# Replacements in a minibinder against Fusobacterium D-3-phosphoglycerate dehydrogenase

The target was D-3-phosphoglycerate dehydrogenase from Fusobacterium.

Target sequence: MANYSTNSVSQLTMTLLLNELTRAERLSQEVKQNKWEEISNKMDRYYHVDTEGKVLGILGHGNIGKRVEQYAKSFGMEVMIAKIPGREYTDNLENRFELDEVLEKCDIFSIHAPLTDLTRDLINLDRMKKMKKSAIILNLGRGPIINEDDLYYALKNNIIASAATDVMTSEPPKSDCKLLELDNFTVTPHLAWKSLKSVERLFAAIENNLNLFLENKLVGLESK

Starting binder sequence: SYEPRRLARIFLRILEIVEEMAEVETRREYEELKEELRRAYAEWKRARRELMKVILKVPNKEHREKMEMFAEVRREVVRAMRRAARKWF

In silico complex, binder last:
Amino acid sequence: MANYSTNSVSQLTMTLLLNELTRAERLSQEVKQNKWEEISNKMDRYYHVDTEGKVLGILGHGNIGKRVEQYAKSFGMEVMIAKIPGREYTDNLENRFELDEVLEKCDIFSIHAPLTDLTRDLINLDRMKKMKKSAIILNLGRGPIINEDDLYYALKNNIIASAATDVMTSEPPKSDCKLLELDNFTVTPHLAWKSLKSVERLFAAIENNLNLFLENKLVGLESK
Amino acid sequence: SYEPRRLARIFLRILEIVEEMAEVETRREYEELKEELRRAYAEWKRARRELMKVILKVPNKEHREKMEMFAEVRREVVRAMRRAARKWF
């Protein structure tokens, strides 16, 4: 799934990131509720938060994380790759740092790691408290990587500014999920993988493997 | 739904054929399996076209689960293809 959905998941990651910085969806909804003049006349005017110069922390540096890094740099962002505590790394990636250092320095933290014993509840209240009050968390990995009770507490008490996710610990979330009540929590219903192009890409990859194999060729098999 | 399940069954059959191609000991057996693979692949292509006609009607949970299964099975197929290729290519 990850290789075929890299573009669609990376695209939704940037969508959520940019929407958190601009509040475009929220503002559009308010205009549709006839609030144009209220927004325009507020003493505390809305200012977009620029991407330029912001630090994006990334947990998980596979195909999706690498694509998000590429996109973020194109928006003028700096990127820090977080280590998963307890995991060994054999590469010498120069922008890989300890998780807590990334959390302290980043303006936006984006999760693209798989769910494992090392990543379950990894982003908990103690770690959220290390982040900037202005920080934004994005989760397009798996819901249980973030402790959701802790996320509720952190968002409610403005320990961090906002969060946007495409995943939840329970899908669908239970009817009493308090996160859904928060204005600074955005959720999409686990659709990042879902584009027709991703489906076509997977089927084309399967058919390319079969075409090459039936022709006694292996070059495409190694490239994915 | 019928179309995703049919395509999944054909893909699992393709995996079985390729795994057998890696296991056989004679060129004749290999070539017989290769012809079987060609027939299963033709069936795959027809079933894939039918699925795409109705892809928007597939319930979201089933759609996600099948795409994950197709990706996982593809990795197994490629691994088996490499084994067969080392022996016969």
């Amino acid at each position: 799934m990850a290789n075929y959905s890299t573009n669609s998941v990376s695209q939704l990651t940037m969508t959520l990131l940019l929407n958190e910085l601009t509040r475009a969806e929220r503002l559009s909804q308010e205009v549709k509720q006839n609030k144009w003049e209220e927004i325009s006349n507020k003493m505390d005017r809305y200012y977009h938060v620029d991407t330029e110069g912001k630090v994006l922390g990334i947990l998980g540096h596979g195909n999706i994380g690498k694509r998000v890094e590429q996109y973020a740099k194109s928006f003028g962002m700096e990127v820090m790759i977080a280590k998963i505590p307890g995991r060994e790394y054999t590469d010498n990636l120069e922008n890989r740092f300890e998780l807590d250092e990334v959390l302290e320095k980043c303006d936006i933290f984006s999760i693209h790691a798989p769910l494992t014993d090392l990543t379950r509840d990894l982003i908990n209240l103690d770690r959220m408290k290390k982040m900037k009050k202005s920080a934004i968390i994005l989760n397009l990995g798996r819901g249980p990587i973030i402790n959701e009770d802790d996320l509720y507490y952190a968002l409610k008490n403005n320990i961090i500014a906002s969060a946007a996710t495409d995943v939840m610990t329970s899908e669908p979330p239970k009817s009493d999920c308090k996160l859904l009540e928060l204005d600074n929590f955005t959720v999409t219903p686990h659709l990042a993988w879902k584009s027709l192009k991703s489906v076509e890409r997977l089927f084309a990859a399967i058919e390319n493997n079969l075409n090459l194999f039936l022709e006694n060729k292996l070059v495409g098999l190694e490239s994915k | 739904s019928y179309e995703p399940r049919r395509l999944a069954r054909i893909f699992l059959r393709i995996l079985e054929i390729v795994e057998e191609m890696a296991e056989v000991e004679t060129r004749r057996e290999y070539e017989e399996l290769k012809e079987e693979l060609r027939r299963a692949y033709a069936e795959w292509k027809r079933a894939r076209r039918e699925l795409m006609k109705v892809i928007l009607k597939v319930p979201n949970k089933e759609h996600r689960e099948k795409m994950e299964m197709f990706a996982e099975v593809r990795r197994e197929v490629v691994r088996a293809m490499r084994r067969a290729a080392r022996k016969w290519f």

All structures, and all gains, losses and neutral effects described here, were computed rather than measured.

## H to L at position 63

Replacing H with L at position 63 improved predicted affinity. Both side chains packed against target W193, so the more hydrophobic leucine probably suited that ring better. Binder I55 also gained contact with target V199, and binder M67 with target F203. This mutant became the working design.

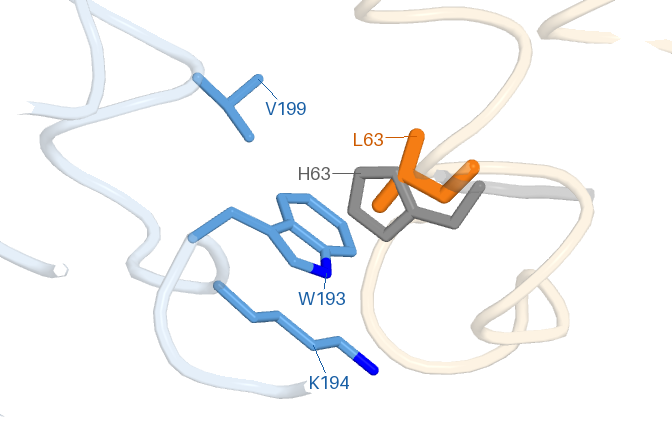
H to L at position 63, with the old side chain gray, the new one orange and target W193, K194 and V199 blue. In every panel, a dashed line is a polar contact in that particular model; a bond that most other predictions lack is treated as absent in the text.

## K to L at position 34

Once L replaced K at position 34, modelled binding was neither tighter nor weaker. This helix 2 lysine had hydrogen-bonded to target N216 and the L214 backbone, whereas leucine only grazed F213 and L214. New packing elsewhere against target L218 may have compensated. The working design was unchanged.

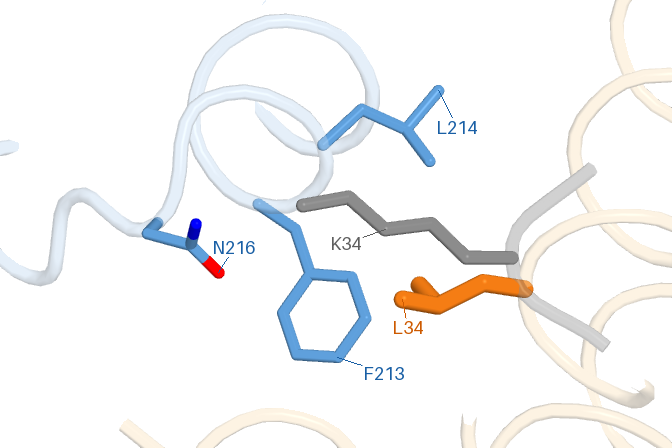
K to L at position 34, with target F213, L214 and N216.

## L to Y at position 15 and R to E at position 64

As for L to Y at position 15 with R to E at position 64, predicted binding stayed about level, and neither was kept. Position 15 made no lasting target contact with either side chain. Glutamate at 64 retained the arginine's packing against target W193 but not H190.

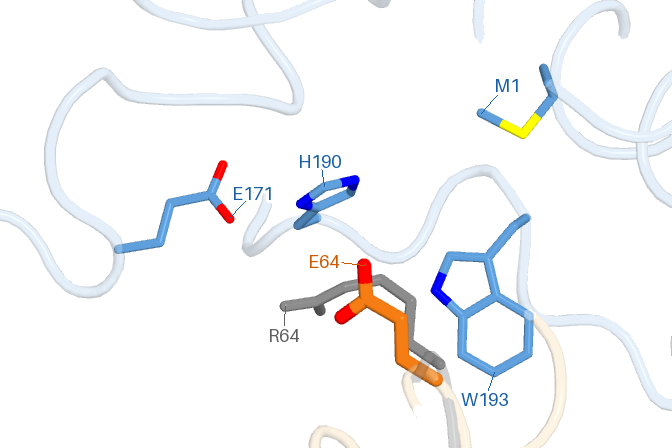
R to E at position 64, with target M1, E171, H190 and W193.

## W to F at position 44 and R to K at position 64

W to F at position 44 with R to K at position 64 rendered the binder about equally potent in prediction, and the pair was set aside. Phenylalanine lost contact with target F203 and a hydrogen bond to E207. Lysine added a salt bridge to target E171 and a hydrogen bond to H190, possibly offsetting those losses.

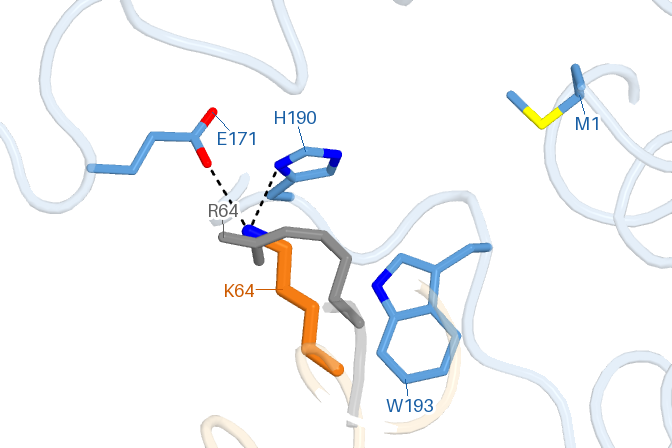
R to K at position 64, with target M1, E171, H190 and W193.

## W to R at position 88

With W to R at position 88, computed target engagement was comparable to that of the working design, which was retained. Neither side chain at this terminal loop position contacted the target consistently.

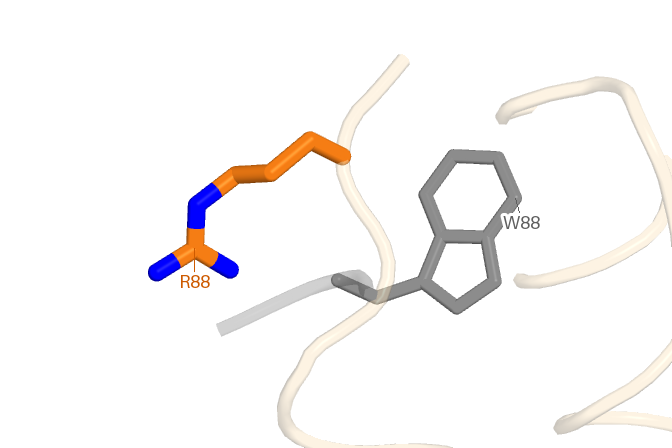
W to R at position 88, with the old binder overlaid on the new pose and no target residue near enough to draw.

## N to Y at position 60 and A to M at position 84

In a word, the prediction for N to Y at position 60 with A to M at position 84 was worse. Asparagine had only brushed a target loop, where tyrosine packed against W193 and K194 and hydrogen-bonded to W193 and the H190 backbone. Methionine, like alanine, lay against target F213. These local contacts did not explain the decline, and both replacements were dropped.

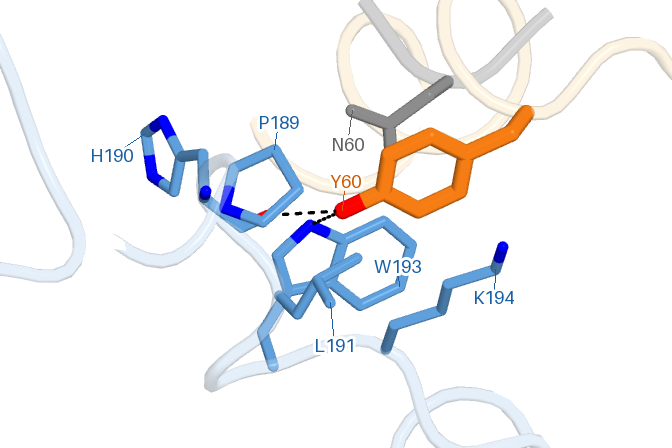
N to Y at position 60, with target P189, H190, L191, W193 and K194.

## M to V at position 67 and A to V at position 71

M to V at position 67 with A to V at position 71 worsened predicted affinity, and neither was kept. Both helix 3 valines touched target Y4 and L202, but the methionine's contacts with target V199 and F203 disappeared. Shorter reach, or valine's low helix propensity, may have been responsible.

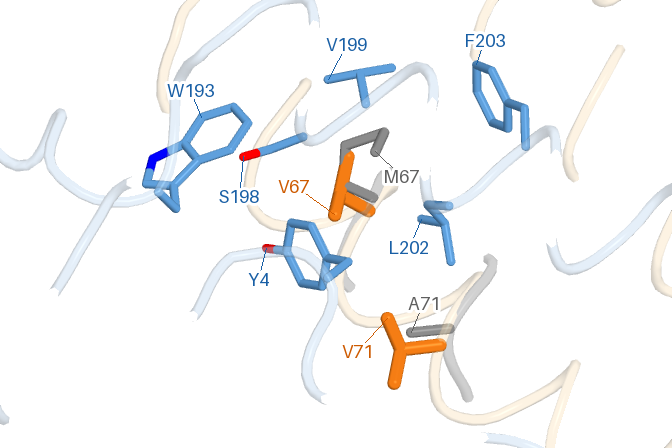
M to V at position 67 and A to V at position 71, with target Y4, V199, L202 and F203.

## F to Q at position 89

Once Q replaced F at position 89, expected binding was much the same, and the working design stood. The terminal phenylalanine had rested against target F213, K217 and N216. Glutamine hydrogen-bonded to N216 and the F213 backbone, apparently an even exchange for the reduced packing.

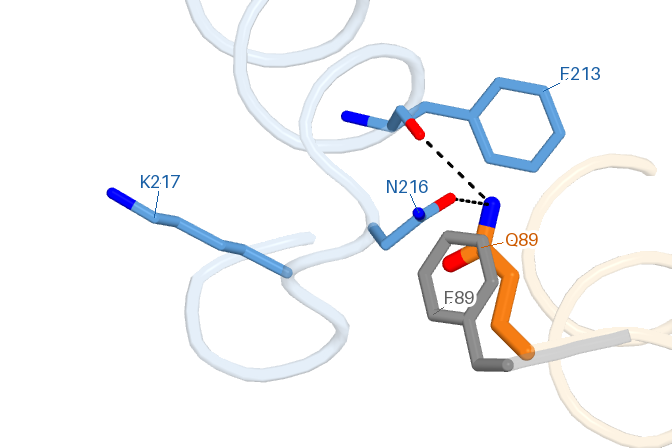
F to Q at position 89, with target F213, N216 and K217.

## F to I at position 70

As for F to I at position 70, the mutant was predicted to bind about as well as before and was not adopted. Isoleucine gave up packing against target F203 and only skimmed L202 and I206, suggesting that this particular aromatic contact was dispensable.

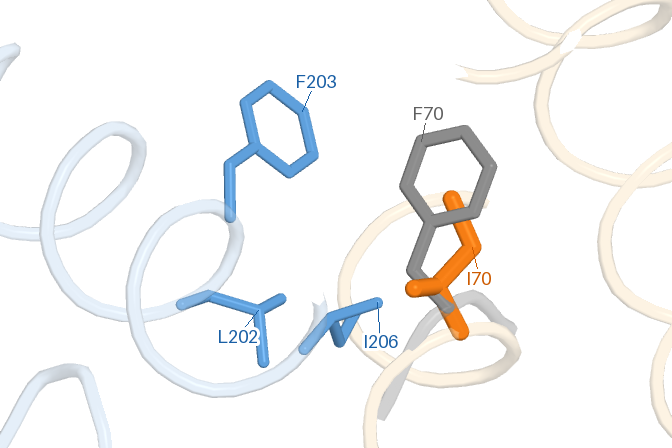
F to I at position 70, with target L202, F203 and I206.

## R to N at position 74 and W to R at position 88

R to N at position 74 with W to R at position 88 made the binder more potent in prediction, and both entered the working design. Asparagine kept the arginine's packing against target I206 and hydrogen bond to N209, shed contacts with A205 and L221, and bonded to the E222 backbone. Position 88 still lacked stable contact, and its replacement alone had been neutral. The gain therefore probably came from position 74, perhaps because a shorter side chain loses less freedom on binding.

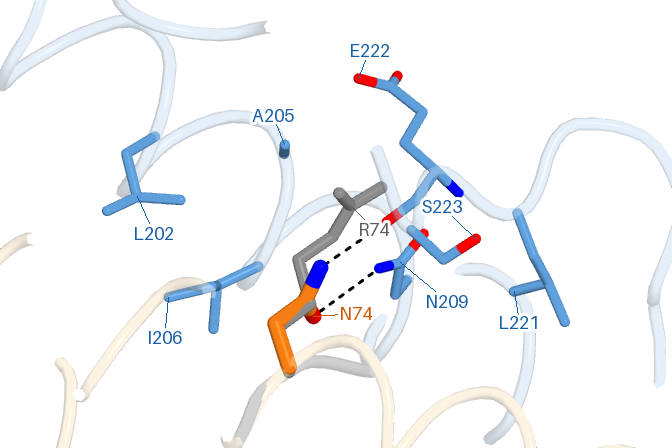
R to N at position 74, with target A205, I206, N209, L221 and E222.

## Y to F at position 41 and R to K at position 64

Y to F at position 41 with R to K at position 64 reduced computed target engagement, and the mutant was discarded. Phenylalanine preserved the ring's packing but, lacking a hydroxyl, lost hydrogen bonds to target N211 and the E207 backbone. Lysine kept the arginine's partners and had appeared in a neutral mutant, making the missing hydroxyl the likelier, though unproven, cause.

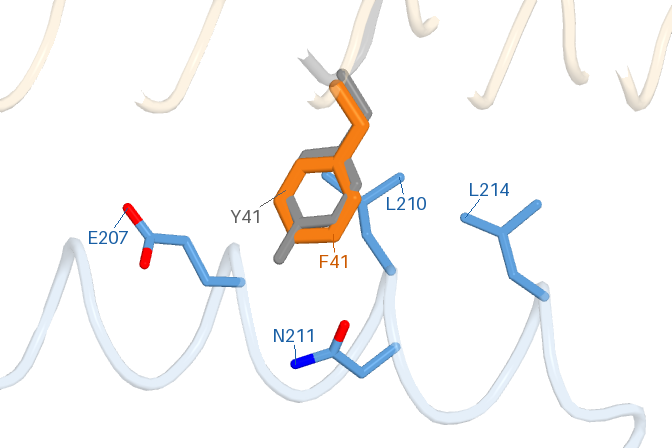
Y to F at position 41, with target E207, L210, N211 and L214.

## K to L at position 34 and N to S at position 60

In a word, predicted binding after K to L at position 34 and N to S at position 60 was better, and both were carried forward. Leucine kept packing against target L214 but lost the hydrogen bond to N216. Where asparagine had touched target L191, serine packed against and hydrogen-bonded to K194. Leucine's earlier neutrality pointed toward serine, although the working design had since changed.

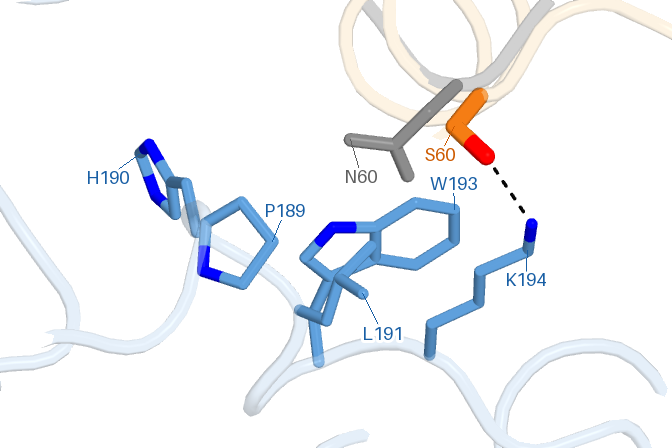
N to S at position 60, with target P189, H190, L191, W193 and K194.

## K to I at position 87

Replacing K with I at position 87 roughly maintained predicted affinity. Neither residue at this loop position engaged the target steadily, and lysine was retained.

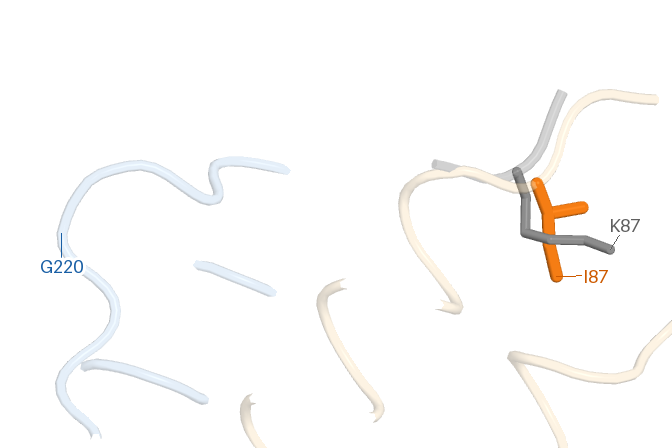
K to I at position 87, with target G220.

## L to M at position 7

Once M replaced L at position 7, the modelled complex was neither tighter nor weaker. Both hydrophobic side chains reached target F203 from helix 1 and seemed interchangeable. Leucine stayed.

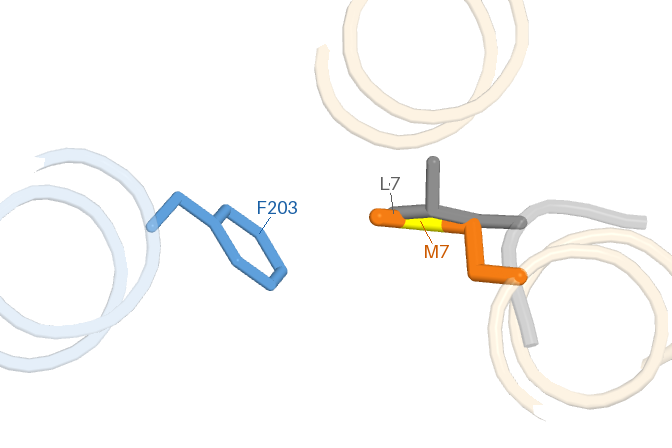
L to M at position 7, with target F203.

## R to K at position 48 and L to E at position 51

As for R to K at position 48 with L to E at position 51, the mutant was predicted to bind worse and was dropped. Lysine preserved the salt bridge to target E207, but both positions lost target F203, and glutamate found no stable partner. Reduced cover of that hydrophobic ring was a plausible cause.

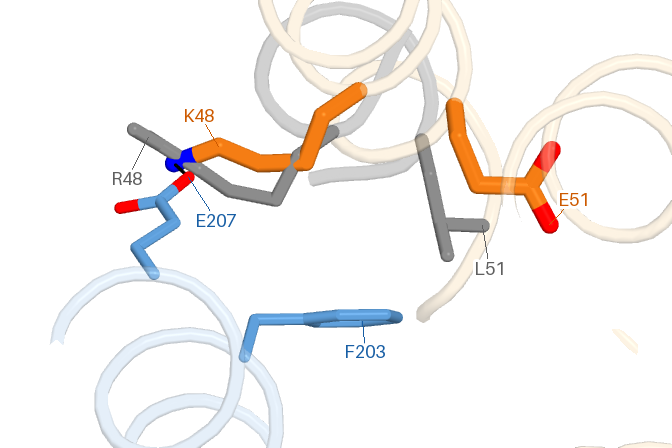
R to K at position 48 and L to E at position 51, with target F203 and E207.

## L to Q at position 37

L to Q at position 37 rendered the binder far less potent in prediction and was rejected. Leucine had packed against target F213 and L214, a nonpolar patch probably ill suited to an amide. The mutant could not be placed reliably, so its contacts were unknown.

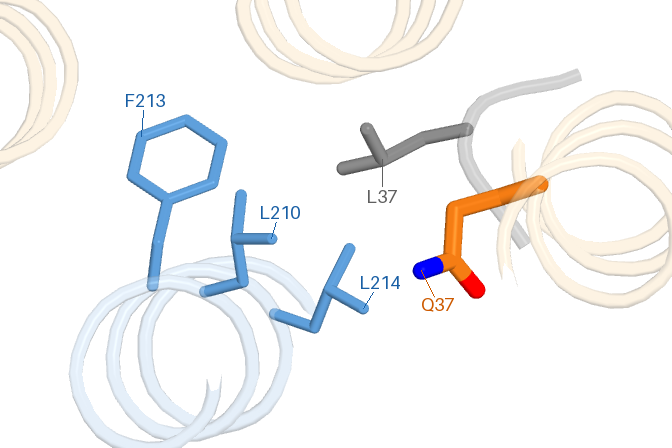
L to Q at position 37, with target L210, F213 and L214.

## M to F at position 81 and K to S at position 87

M to F at position 81 with K to S at position 87 had little effect on computed target engagement, and neither was adopted. Phenylalanine matched the methionine's contacts with target N209, L210 and F213, suggesting room for a ring. Position 87 again had no regular partner.

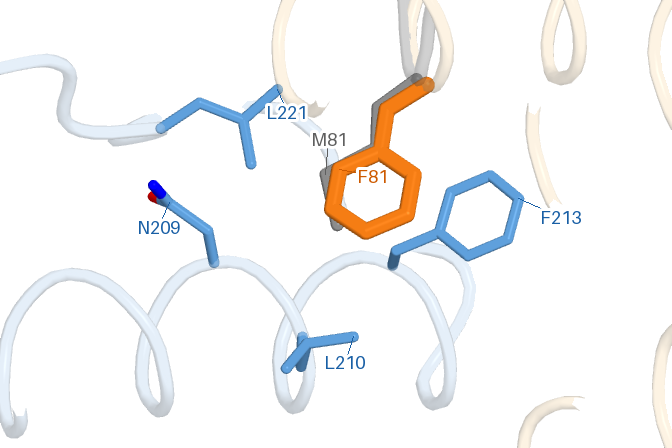
M to F at position 81, with target N209, L210, F213 and L221.

## R to D at position 38 and R to Y at position 48

In brief, the prediction for R to D at position 38 with R to Y at position 48 was far worse, and the working design stood. Binder R38 had touched target L214, while binder R48 had covered target F203 and paired with E207. Losing that salt bridge may have contributed, but no reliable pose emerged and the two effects could not be separated.

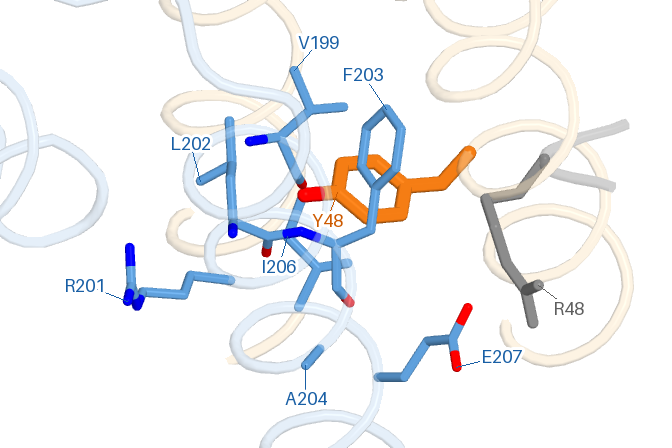
R to Y at position 48, with the mutant overlaid on the earlier design's pose near target V199, F203, I206 and E207.

## The final design and the target's preferences

The best design combined H to L at position 63, R to N at position 74, W to R at position 88, K to L at position 34 and N to S at position 60. Its predicted binding was far better than at the start, and its interface was modelled with confidence.

Final binder sequence: SYEPRRLARIFLRILEIVEEMAEVETRREYEELLEELRRAYAEWKRARRELMKVILKVPSKELREKMEMFAEVNREVVRAMRRAARKRF

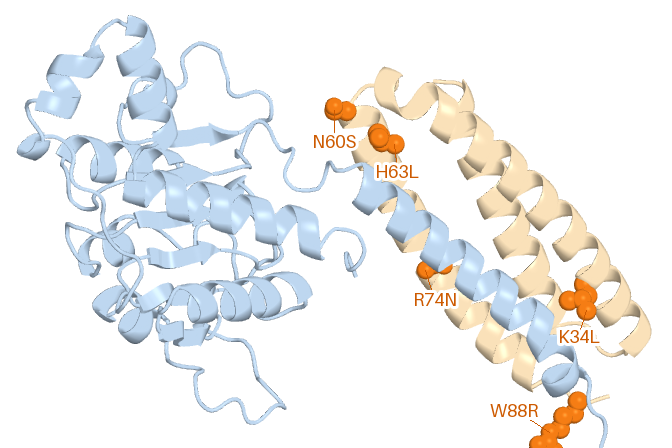
The final complex, with the target pale blue, the binder pale orange and side chains differing from the start as orange spheres.

The predictions favored hydrophobic cover along the target helix bearing V199, F203, I206, L210, F213 and L214. Binder L51, M52 and the long M67 surrounded target F203, while binder L37 and M81 met target F213. Position 7 accepted L or M, and position 81 accepted M or F.

Around this core, the favored binder had a hydroxyl-bearing ring at 41 for target N211 and E207, arginine at 48 for E207, and asparagine at 74 for N209. Against the target loop, it placed leucine at 63 beside W193 and a small polar serine at 60 beside K194.

The predictions argued against glutamine at binder position 37. They also disfavored, though only within paired replacements, acidic residues at 38 or 51, phenylalanine at 41, tyrosine at 48 or 60, and valines at 67 and 71.